# Minibinder mutations against a Mycena BTB domain-containing protein

Target sequence (BTB domain-containing protein from Mycena, possibly a single domain of it): MADPPPSAKRKRTETAPESTDATPVRSKIWMPYGDIVLQVEATQFRVNRDVLAKQSKVFSDMFSVPQPPNEPTVEGCPIVLVSDTAKDWELLLKMLYDPFHYETGMSLDILSALLRLGKKYDISMAKDNALWRIHVEFPTELDDWSGVTAS

Starting minibinder, 66 residues: MSEKELKRMIFIAMMRIREAVENPDKMDKDKAKKEIKELVDDAKAKSDKKELFSKYEEIFNLILDL

Co-folded model of the target and the binder:
């Protein structure tokens, strides 16, 4: 009695050469009506093609090509592998699915993710939001702050 | 480094980027990167938060290369 399967919910494909040593982890970004699964590193995101394709010419072109037969699926969704970091994709997808998510601020990690992926995938929304946030952070009232310098 | 000094660094870096985008004959991207690096290095010399300023430099270079 060596070891039972530890999980009943493996999202693996039927034909993938994947072994059990790199079991993907499901992100909280899991759209119940999503039609693809992005796999980034060991993390999977279930998302909508139209959300990506509307914002990205790169994904629009990718999705216009028929998928090969016998490709792996998760919950009936084809798997799209990308070579980025899972953290960058999580940060980008939060913005794409909730435009108010970063309304109160963006960390340097968020700015970096939006700029990197916005450039790589030609996502104007990501680039413009990052640039707008930086622009808003530099008001002309810096001269009023000369008196707040602590000595 | 004070918040005022940090915002001034960011402002100057963004001015260099804007000049490189709007007037590339006077300020090319390599010159802008060099000036931004000097600006960030000066900030690093004044602060224990060297990794923070390296992240700022990365962001400035990402913007410049858009």
């Amino acid at each position: 009695m060596a070891d039972p399967p530890p999980s009943a919910k493996r999202k693996r494909t039927e034909t993938a050469p994947e072994s059990t040593d790199a079991t993907p982890v499901r992100s909280k970004i899991w759209m119940p009506y999503g039609d693809i699964v992005l796999q980034v590193e060991a993390t999977q995101f279930r998302v909508n093609r139209d959300v990506l394709a509307k914002q990205s010419k790169v994904f629009s072109d990718m999705f216009s090509v028929p998928q090969p037969p016998n490709e792996p699926t998760v919950e009936g969704c084809p798997i799209v592998l990308v070579s980025d970091t899972a953290k960058d994709w999580e940060l980008l997808l939060k913005m794409l699915y909730d435009p108010f998510h970063y309304e109160t601020g963006m960390s340097l990690d968020i700015l970096s993710a939006l700029l990197r992926l916005g450039k790589k995938y030609d996502i104007s929304m990501a680039k413009d939001n990052a640039l707008w946030r930086i622009h808003v952070e530099f008001p002309t009232e810096l001269d009023d702050w000369s008196g707040v310098t602590a000595s | 480094m004070s918040e005022k000094e940090l915002k001034r660094m960011i402002f100057i870096a963004m001015m260099r980027i804007r000049e490189a985008v709007e007037n590339p004959d006077k300020m090319d991207k390599d010159k802008a990167k060099k000036e931004i690096k000097e600006l960030v290095d000066d900030a690093k010399a004044k602060s224990d938060k060297k990794e923070l300023f390296s992240k700022y430099e990365e962001i400035f270079n990402l913007i410049l290369d858009l």

The site is a helical surface of the target, from Leu108 to His135, together with the following loop from Phe138 onward. Hydrophobic side chains such as Leu115, Leu131 and Ile134 lie alongside the charged Asp109, Arg116 and Lys119. At the start, the binder's third helix lies against the target's helices, while its first helix touches the target's Ile134, Phe138 and Trp145. Below, residues numbered up to 66 are the binder's and higher numbers are the target's.

All structures and outcomes here are computed predictions, and nothing has been measured in the lab. Each mutant is made from the working design, the best one so far, and compared with it.

## N23H

With N23H, the modelled interface is essentially unchanged. The position lies in a binder loop, where neither asparagine nor histidine makes lasting contact with the target. Although the pose shifts, the starting sequence remains the working design.

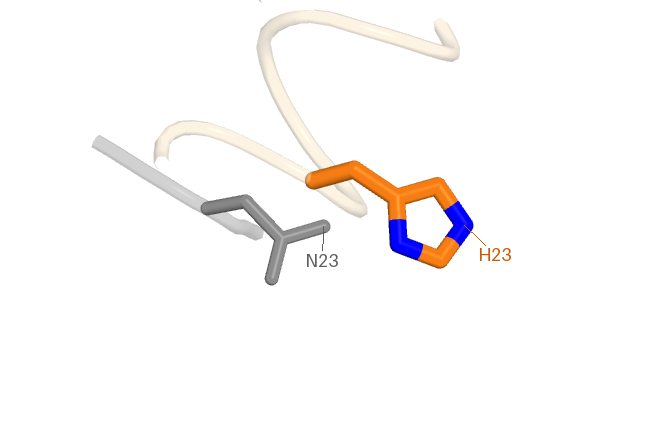
N23H, with the old side chain in gray and the new one in orange; target residues, blue in these close-ups, are too distant to appear. Each close-up shows one of several predicted models, with close polar atoms joined by dashes; the text goes by what most predictions agree on, which may be fewer bonds.

## I10F and I59W

Combining I10F and I59W makes the modelled interface deteriorate sharply. Ile10 in the first helix rests on the target's Phe138, and Ile59 in the third on Leu108 and Leu111. The mutant cannot be placed reliably, so there are no new contacts to compare. Either aromatic ring could be too bulky, and both are dropped.

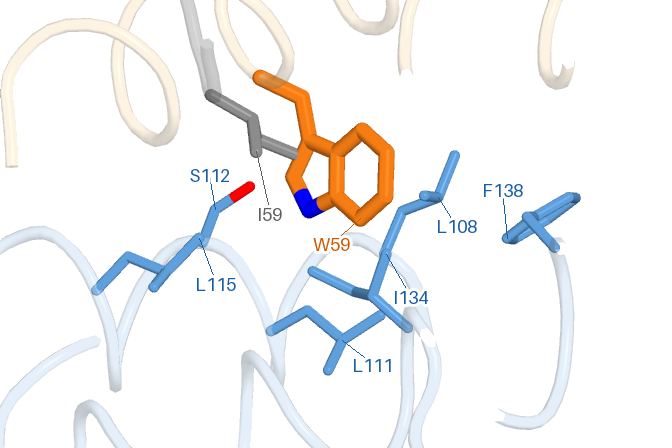
I59W with target residues including Leu108, Leu111, Ser112 and Leu115.

## K4R and I10F

The modelled interface holds level under K4R and I10F, and neither is kept. Lys4 only grazes the target's Trp145, and Arg4 finds no regular partner. Phe10 meets Phe138 as isoleucine does, while the binder's Phe11 gains contact with Leu142. Since Phe10 is tolerated here, Trp59 is the likelier cause of the previous loss.

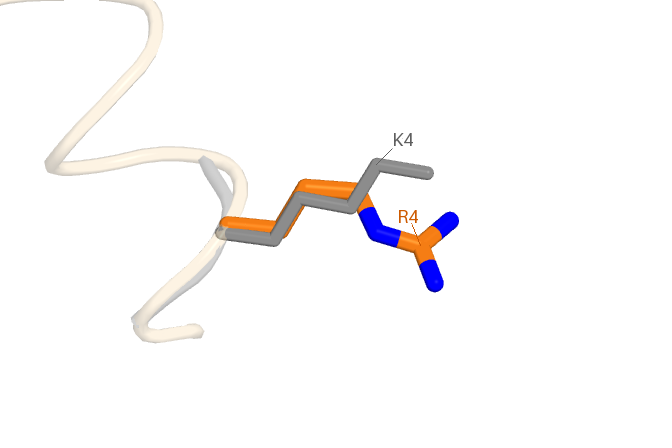
K4R, with the old binder laid onto the new pose and no target residue near enough to draw.

## I10W

I10W improves the modelled interface. The large indole ring lies against the target's Trp145, where isoleucine touched Phe138, and the pose shifts. The binder's Phe11 now reaches Leu142, and Met14 reaches Pro139 and Trp145, so the benefit may come from reseating the first helix along the target loop. This mutant becomes the working design.

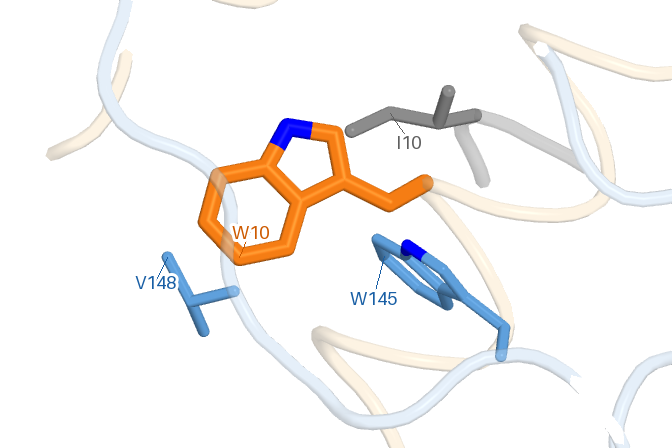
I10W with the target's Trp145 and Val148, the old binder laid onto the new pose.

## D65R

A large deterioration of the modelled interface follows D65R. Asp65, at the end of the third helix, makes a backbone hydrogen bond to the target's Lys119. Arg65 has no stable contact, and the binder takes a different pose. A positive charge may be unwelcome so near Lys119, and the mutation is discarded.

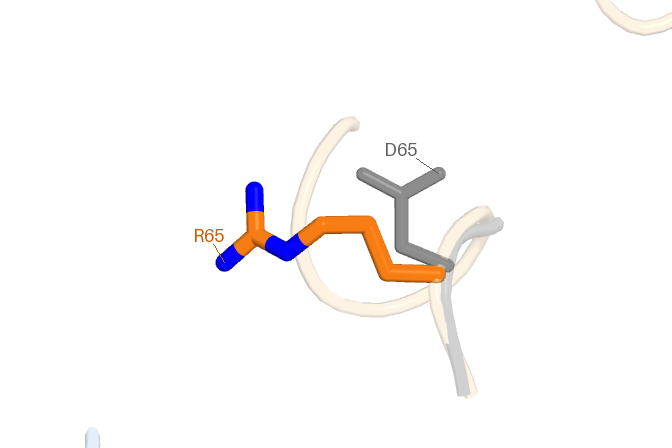
D65R, with the old binder laid onto the new pose and no target residue within drawing range.

## E22K

E22K leaves the modelled interface about where it was. Glu22 in the first helix hydrogen-bonds to the target's His135, whereas lysine stays free of the target, and the binder's Phe11 also loses Trp145. The hydrogen bond appears dispensable, but with nothing gained, Glu22 stays.

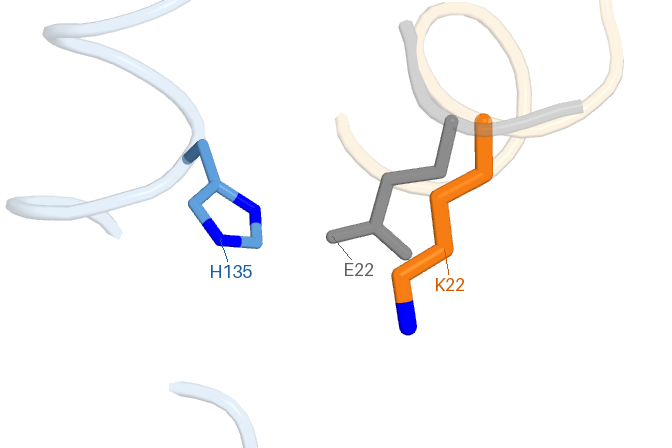
E22K beside the target's His135.

## L62Q

The modelled interface deteriorates greatly with L62Q. Leu62 in the third helix sits against the target's Ser112, Leu115 and Arg116. Glutamine hydrogen-bonds to the side chain and backbone of Ser112 and still touches Leu115, but loses Arg116. The pose shifts, taking the binder's Met14 off Phe138 and Pro139 and its Ile17 off Ile134, though Trp10 and Ile63 gain contacts. New hydrogen bonds seem a poor exchange for leucine's hydrophobic fit, and Leu62 is retained.

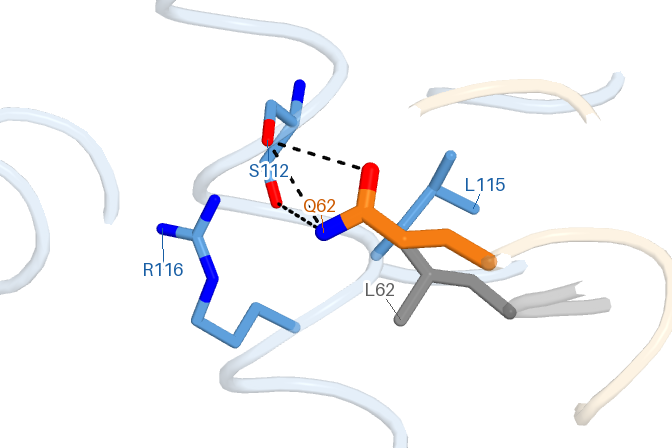
L62Q with the target's Ser112, Leu115 and Arg116.

## F11L and M14Q

Together, F11L and M14Q improve the modelled interface. Phe11 spreads over the target loop from Pro139 to Leu142 and onto Trp145, whereas Leu11 touches only Leu142. Gln14 keeps methionine's contacts with Phe138 and Pro139 but gives up Trp145, and the binder's Ile12 gains Leu142. These reduced contacts do not readily explain the gain, and neither mutation can be credited alone. Both join Trp10 in the working design.

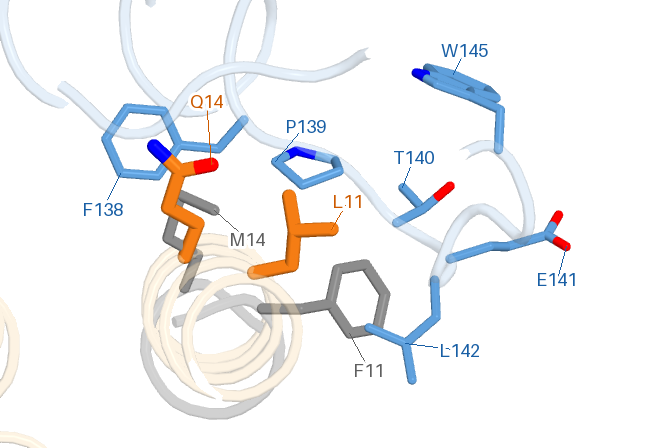
F11L and M14Q with the target's Phe138 to Leu142 and Trp145.

## M9A and P24A

M9A and P24A make no appreciable difference to the modelled interface. Position 9 in the first helix and position 24 in the following loop stay clear of the target before and after, which probably explains the tolerance. Neither alanine is carried forward.

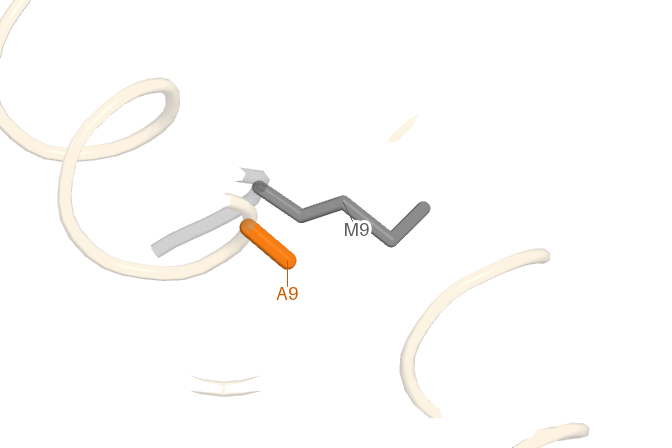
M9A, with no target residue close enough to show.

## R18K

After R18K, the modelled interface is much the same. Arg18 in the first helix hydrogen-bonds to the backbone of the target's His135 and Phe138 and lies against both residues and Thr140. Lysine preserves those bonds and forms another to Thr140. Elsewhere, Leu11 gains Trp145 and Ile12 loses Leu142. Either long, positive side chain seems able to serve the backbone carbonyls, and the working design keeps Arg18.

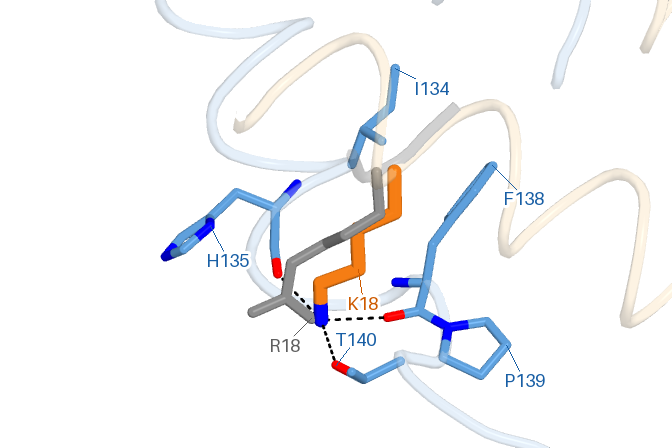
R18K with the target's Ile134, His135 and Phe138 to Thr140.

## L11A and V21L

The pair L11A and V21L causes the modelled interface to deteriorate severely. Ala11 no longer reaches the target's Leu142. Further along the first helix, Leu21 keeps valine's contacts with Leu131 and Ile134 and adds His135. The pose shifts, bringing Leu6 and Trp10 onto Leu142 while Ile12 and Met15 leave the loop. Lost hydrophobic surface at 11 or extra bulk at 21 could be responsible, and neither mutation is kept.

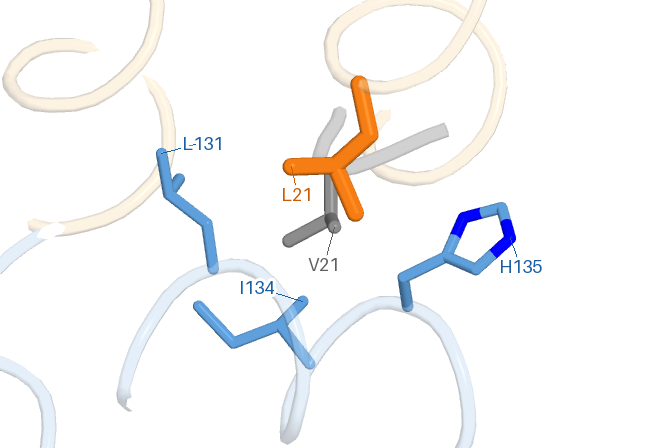
V21L with the target's Leu131, Ile134 and His135.

## K7E and A13L

Little changes in the modelled interface with K7E and A13L. Neither first-helix position engages the target consistently in either form, which may be why a charge reversal and added bulk are tolerated. The binder's Lys55 picks up a hydrogen bond to Ser112, but the working design stays as it is.

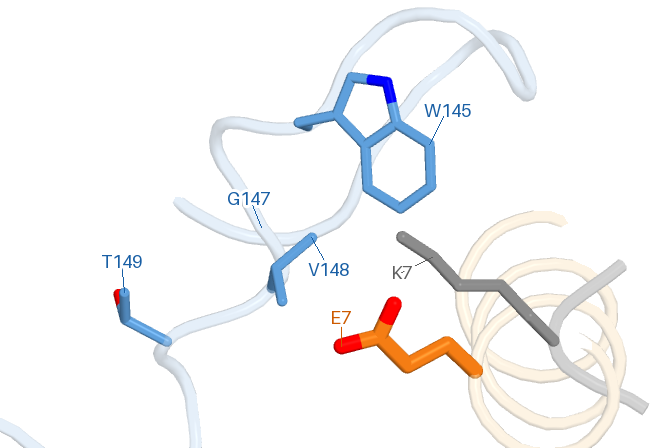
K7E with the target's Trp145, Gly147, Val148 and Thr149.

## R18K and D65Y

R18K with D65Y gives a comparable modelled interface, and the pair is not adopted. Lys18 again bonds to the target's His135, Phe138 and Thr140. Tyr65 retains aspartate's backbone hydrogen bond to Lys119, which Leu66 now touches too. Position 65 therefore seems not to need an acid, and arginine's trouble there is more plausibly its charge than its size.

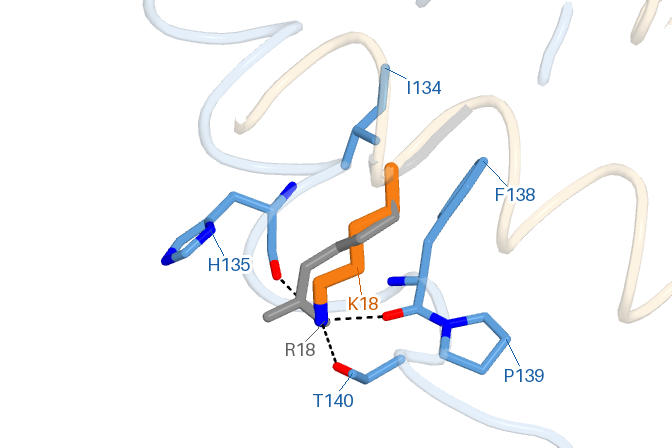
R18K with the target's His135, Phe138, Thr140 and neighbouring residues.

## I17L and L62F

Under I17L and L62F, the modelled interface deteriorates markedly. Leu17 touches the target's Ile134 and Phe138 just as isoleucine does. Phe62, however, leaves Leu115 and Arg116 and lies on Leu108 and Ser112, with the binder in a different pose. The mutations are not separated, but taken with L62Q this suggests that position 62 needs leucine's shape as well as its hydrophobicity. Both are set aside.

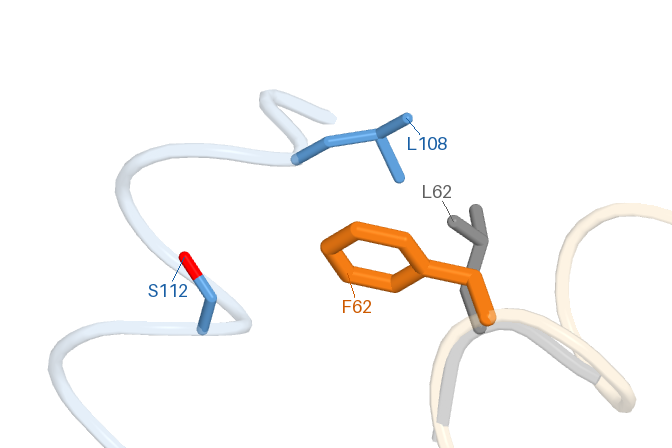
L62F with the target's Leu108 and Ser112, the old binder laid onto the new pose.

## R18A and L66M

R18A and L66M bring a steep deterioration in the modelled interface and are dropped. Alanine cannot make arginine's hydrogen bonds to the target backbone and merely brushes Ile134, Phe138 and Pro139. At the binder's C-terminus, Met66 keeps leucine's contacts with Leu115, Lys127 and Leu131, while Ile12 loses Leu142. The missing side chain at 18 is the likelier cause, though neither mutation is tested alone.

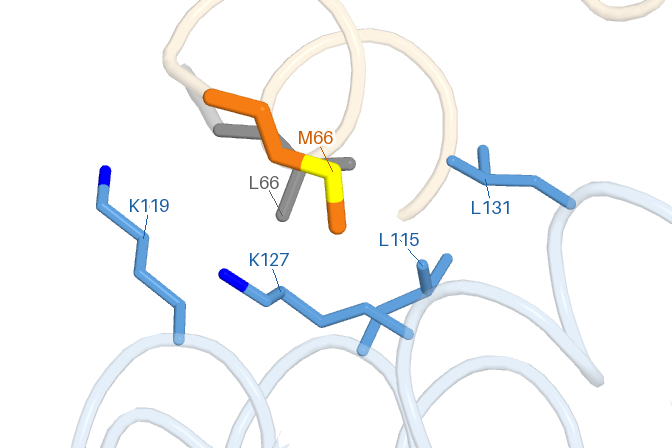
L66M with the target's Leu115, Lys119, Lys127 and Leu131.

## Q14A and K55R

The modelled interface deteriorates substantially when Q14A is paired with K55R. Ala14 still touches the target's Phe138 but loses Pro139. In the third helix, Arg55 reproduces lysine's contact with Leu108 and salt bridge to Asp109. Elsewhere, Lys7 gains Trp145, Ile59 gains Leu111 and Ile12 loses Leu142. Thinner coverage of the loop may be to blame, but an effect of Arg55 cannot be excluded. Neither is retained.

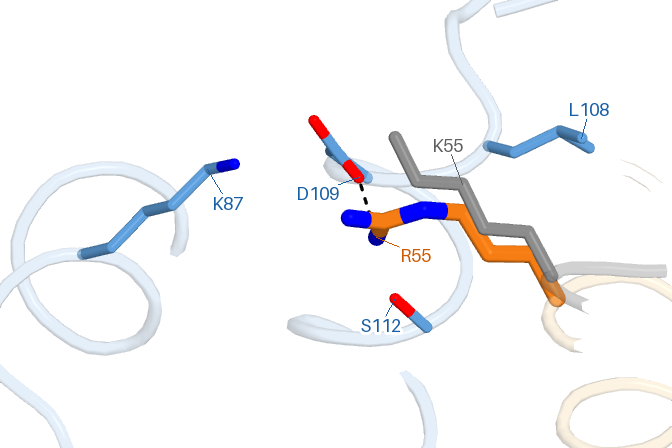
K55R with the target's Lys87, Leu108, Asp109 and Ser112.

## W10I and R18K

With W10I and R18K, the modelled interface improves. In the working design Trp10 no longer has a lasting target contact, and the restored isoleucine has none either. Lys18 keeps arginine's backbone bonds and adds one to Thr140, while Leu11 gains Pro139 and Lys55 bonds to Ser112. Because R18K alone is neutral in this same background, the gain probably depends on removing the tryptophan, alone or together with Lys18. Both mutations enter the working design.

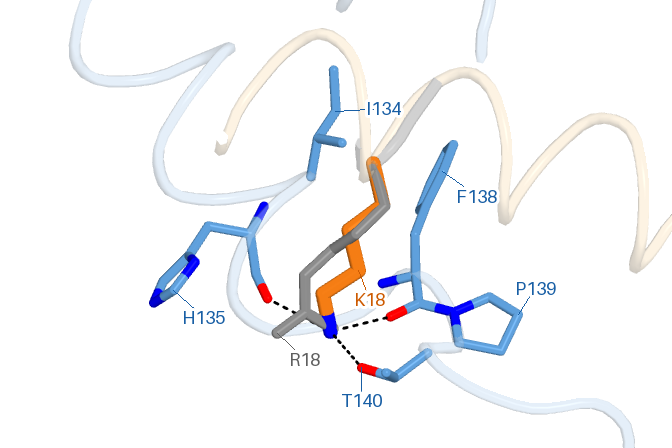
R18K with the target's Ile134, His135, Phe138, Pro139 and Thr140.

## Q14K and E22K

Q14K and E22K have no clear effect on the modelled interface and are not taken up. Lys14 covers the target's Phe138 and Pro139 as glutamine does, suggesting that reach matters more there than the end group. Lys22 loses glutamate's hydrogen bond and only skims His135, again at no evident cost.

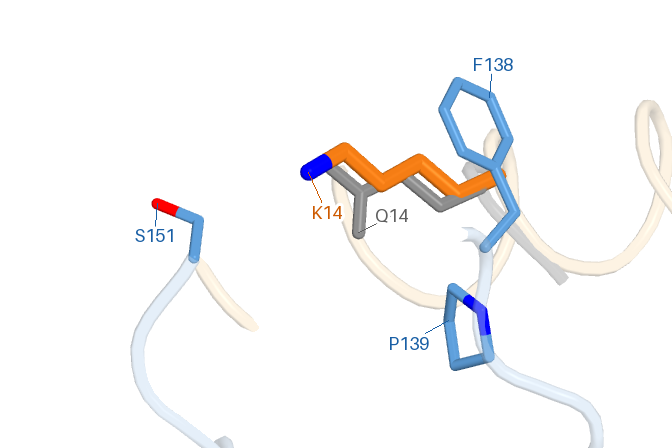
Q14K with the target's Phe138, Pro139 and Ser151.

## V21N and L66Y

For V21N with L66Y, the modelled interface deteriorates heavily. The polar Asn21 loses valine's hold on the target's Leu131 and Ile134. Tyr66 keeps leucine's contacts with Lys119, Lys127 and Leu131, and adds contact with Leu115 and a hydrogen bond to its backbone. The pose shifts, so Lys4 and Lys7 replace Leu11 and Gln14 against Phe138 and Pro139. Either the uncovered hydrophobic patch or the larger terminal residue could drive this, and neither mutation is kept.

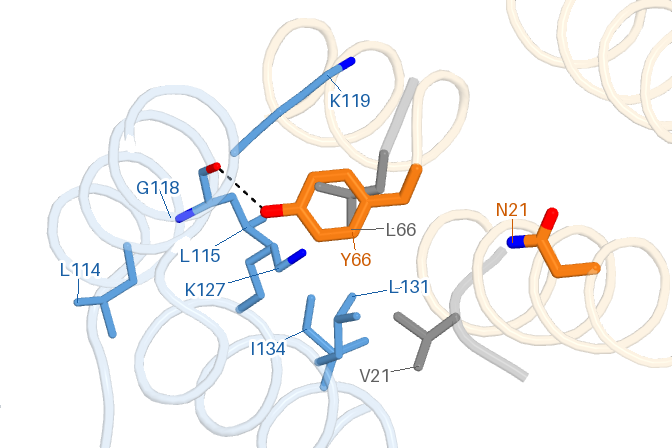
L66Y and V21N with target residues including Leu115, Lys119, Lys127, Leu131 and Ile134.

## The resulting design

The best design overall is the one reached with W10I and R18K: MSEKELKRMILIAQMRIKEAVENPDKMDKDKAKKEIKELVDDAKAKSDKKELFSKYEEIFNLILDL

It differs from the start by F11L, M14Q and R18K, with position 10 back to isoleucine. Its modelled interface is greatly improved over the starting one and is predicted with confidence.

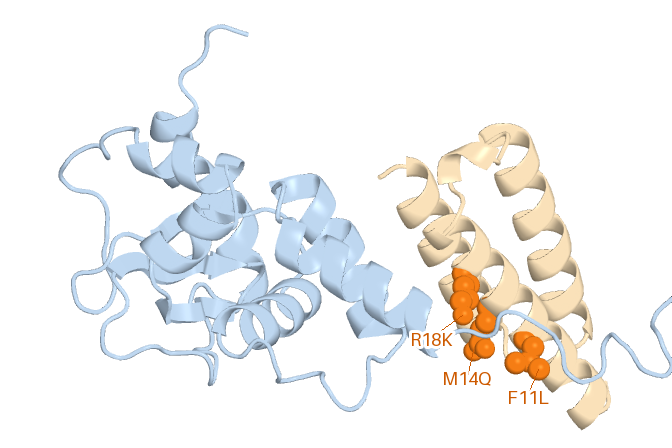
The final complex, with the target in pale blue, the binder in pale orange and side chains that differ from the start as orange spheres.

## What the predictions favor against this target

On the target's helices, the predictions favor aliphatic side chains of moderate size. The binder's Ile59, Leu62, Ile63 and Leu66 run from Leu108 past Leu115 to Leu131, while Ile17 and Val21 cover Ile134. Leu62 has the firmest support, since a polar replacement alone is very costly. Mutants with aromatic residues at 59, 62 or 66, or with leucine or asparagine at 21, also fare much worse, although each carries a second mutation.

Along the target loop, the favored arrangement is leucine at 11, a long side chain such as glutamine or lysine at 14, and lysine or arginine at 18 to bond to the backbone of His135 and Phe138. Met15 also lies along this loop. Every mutant with alanine at 11, 14 or 18 deteriorates, again always as part of a pair. Tryptophan at 10 helps in the starting background but is no longer favored once Leu11, Gln14 and Lys18 are present.

At the edges, the binder's Lys55 and Glu58 form modelled salt bridges with the target's Asp109 and Arg116. Position 65 accepts aspartate or tyrosine, but arginine is best avoided there, near Lys119. Positions 4, 7, 9, 13, 22, 23 and 24 tolerate the replacements tried, with no predicted gain.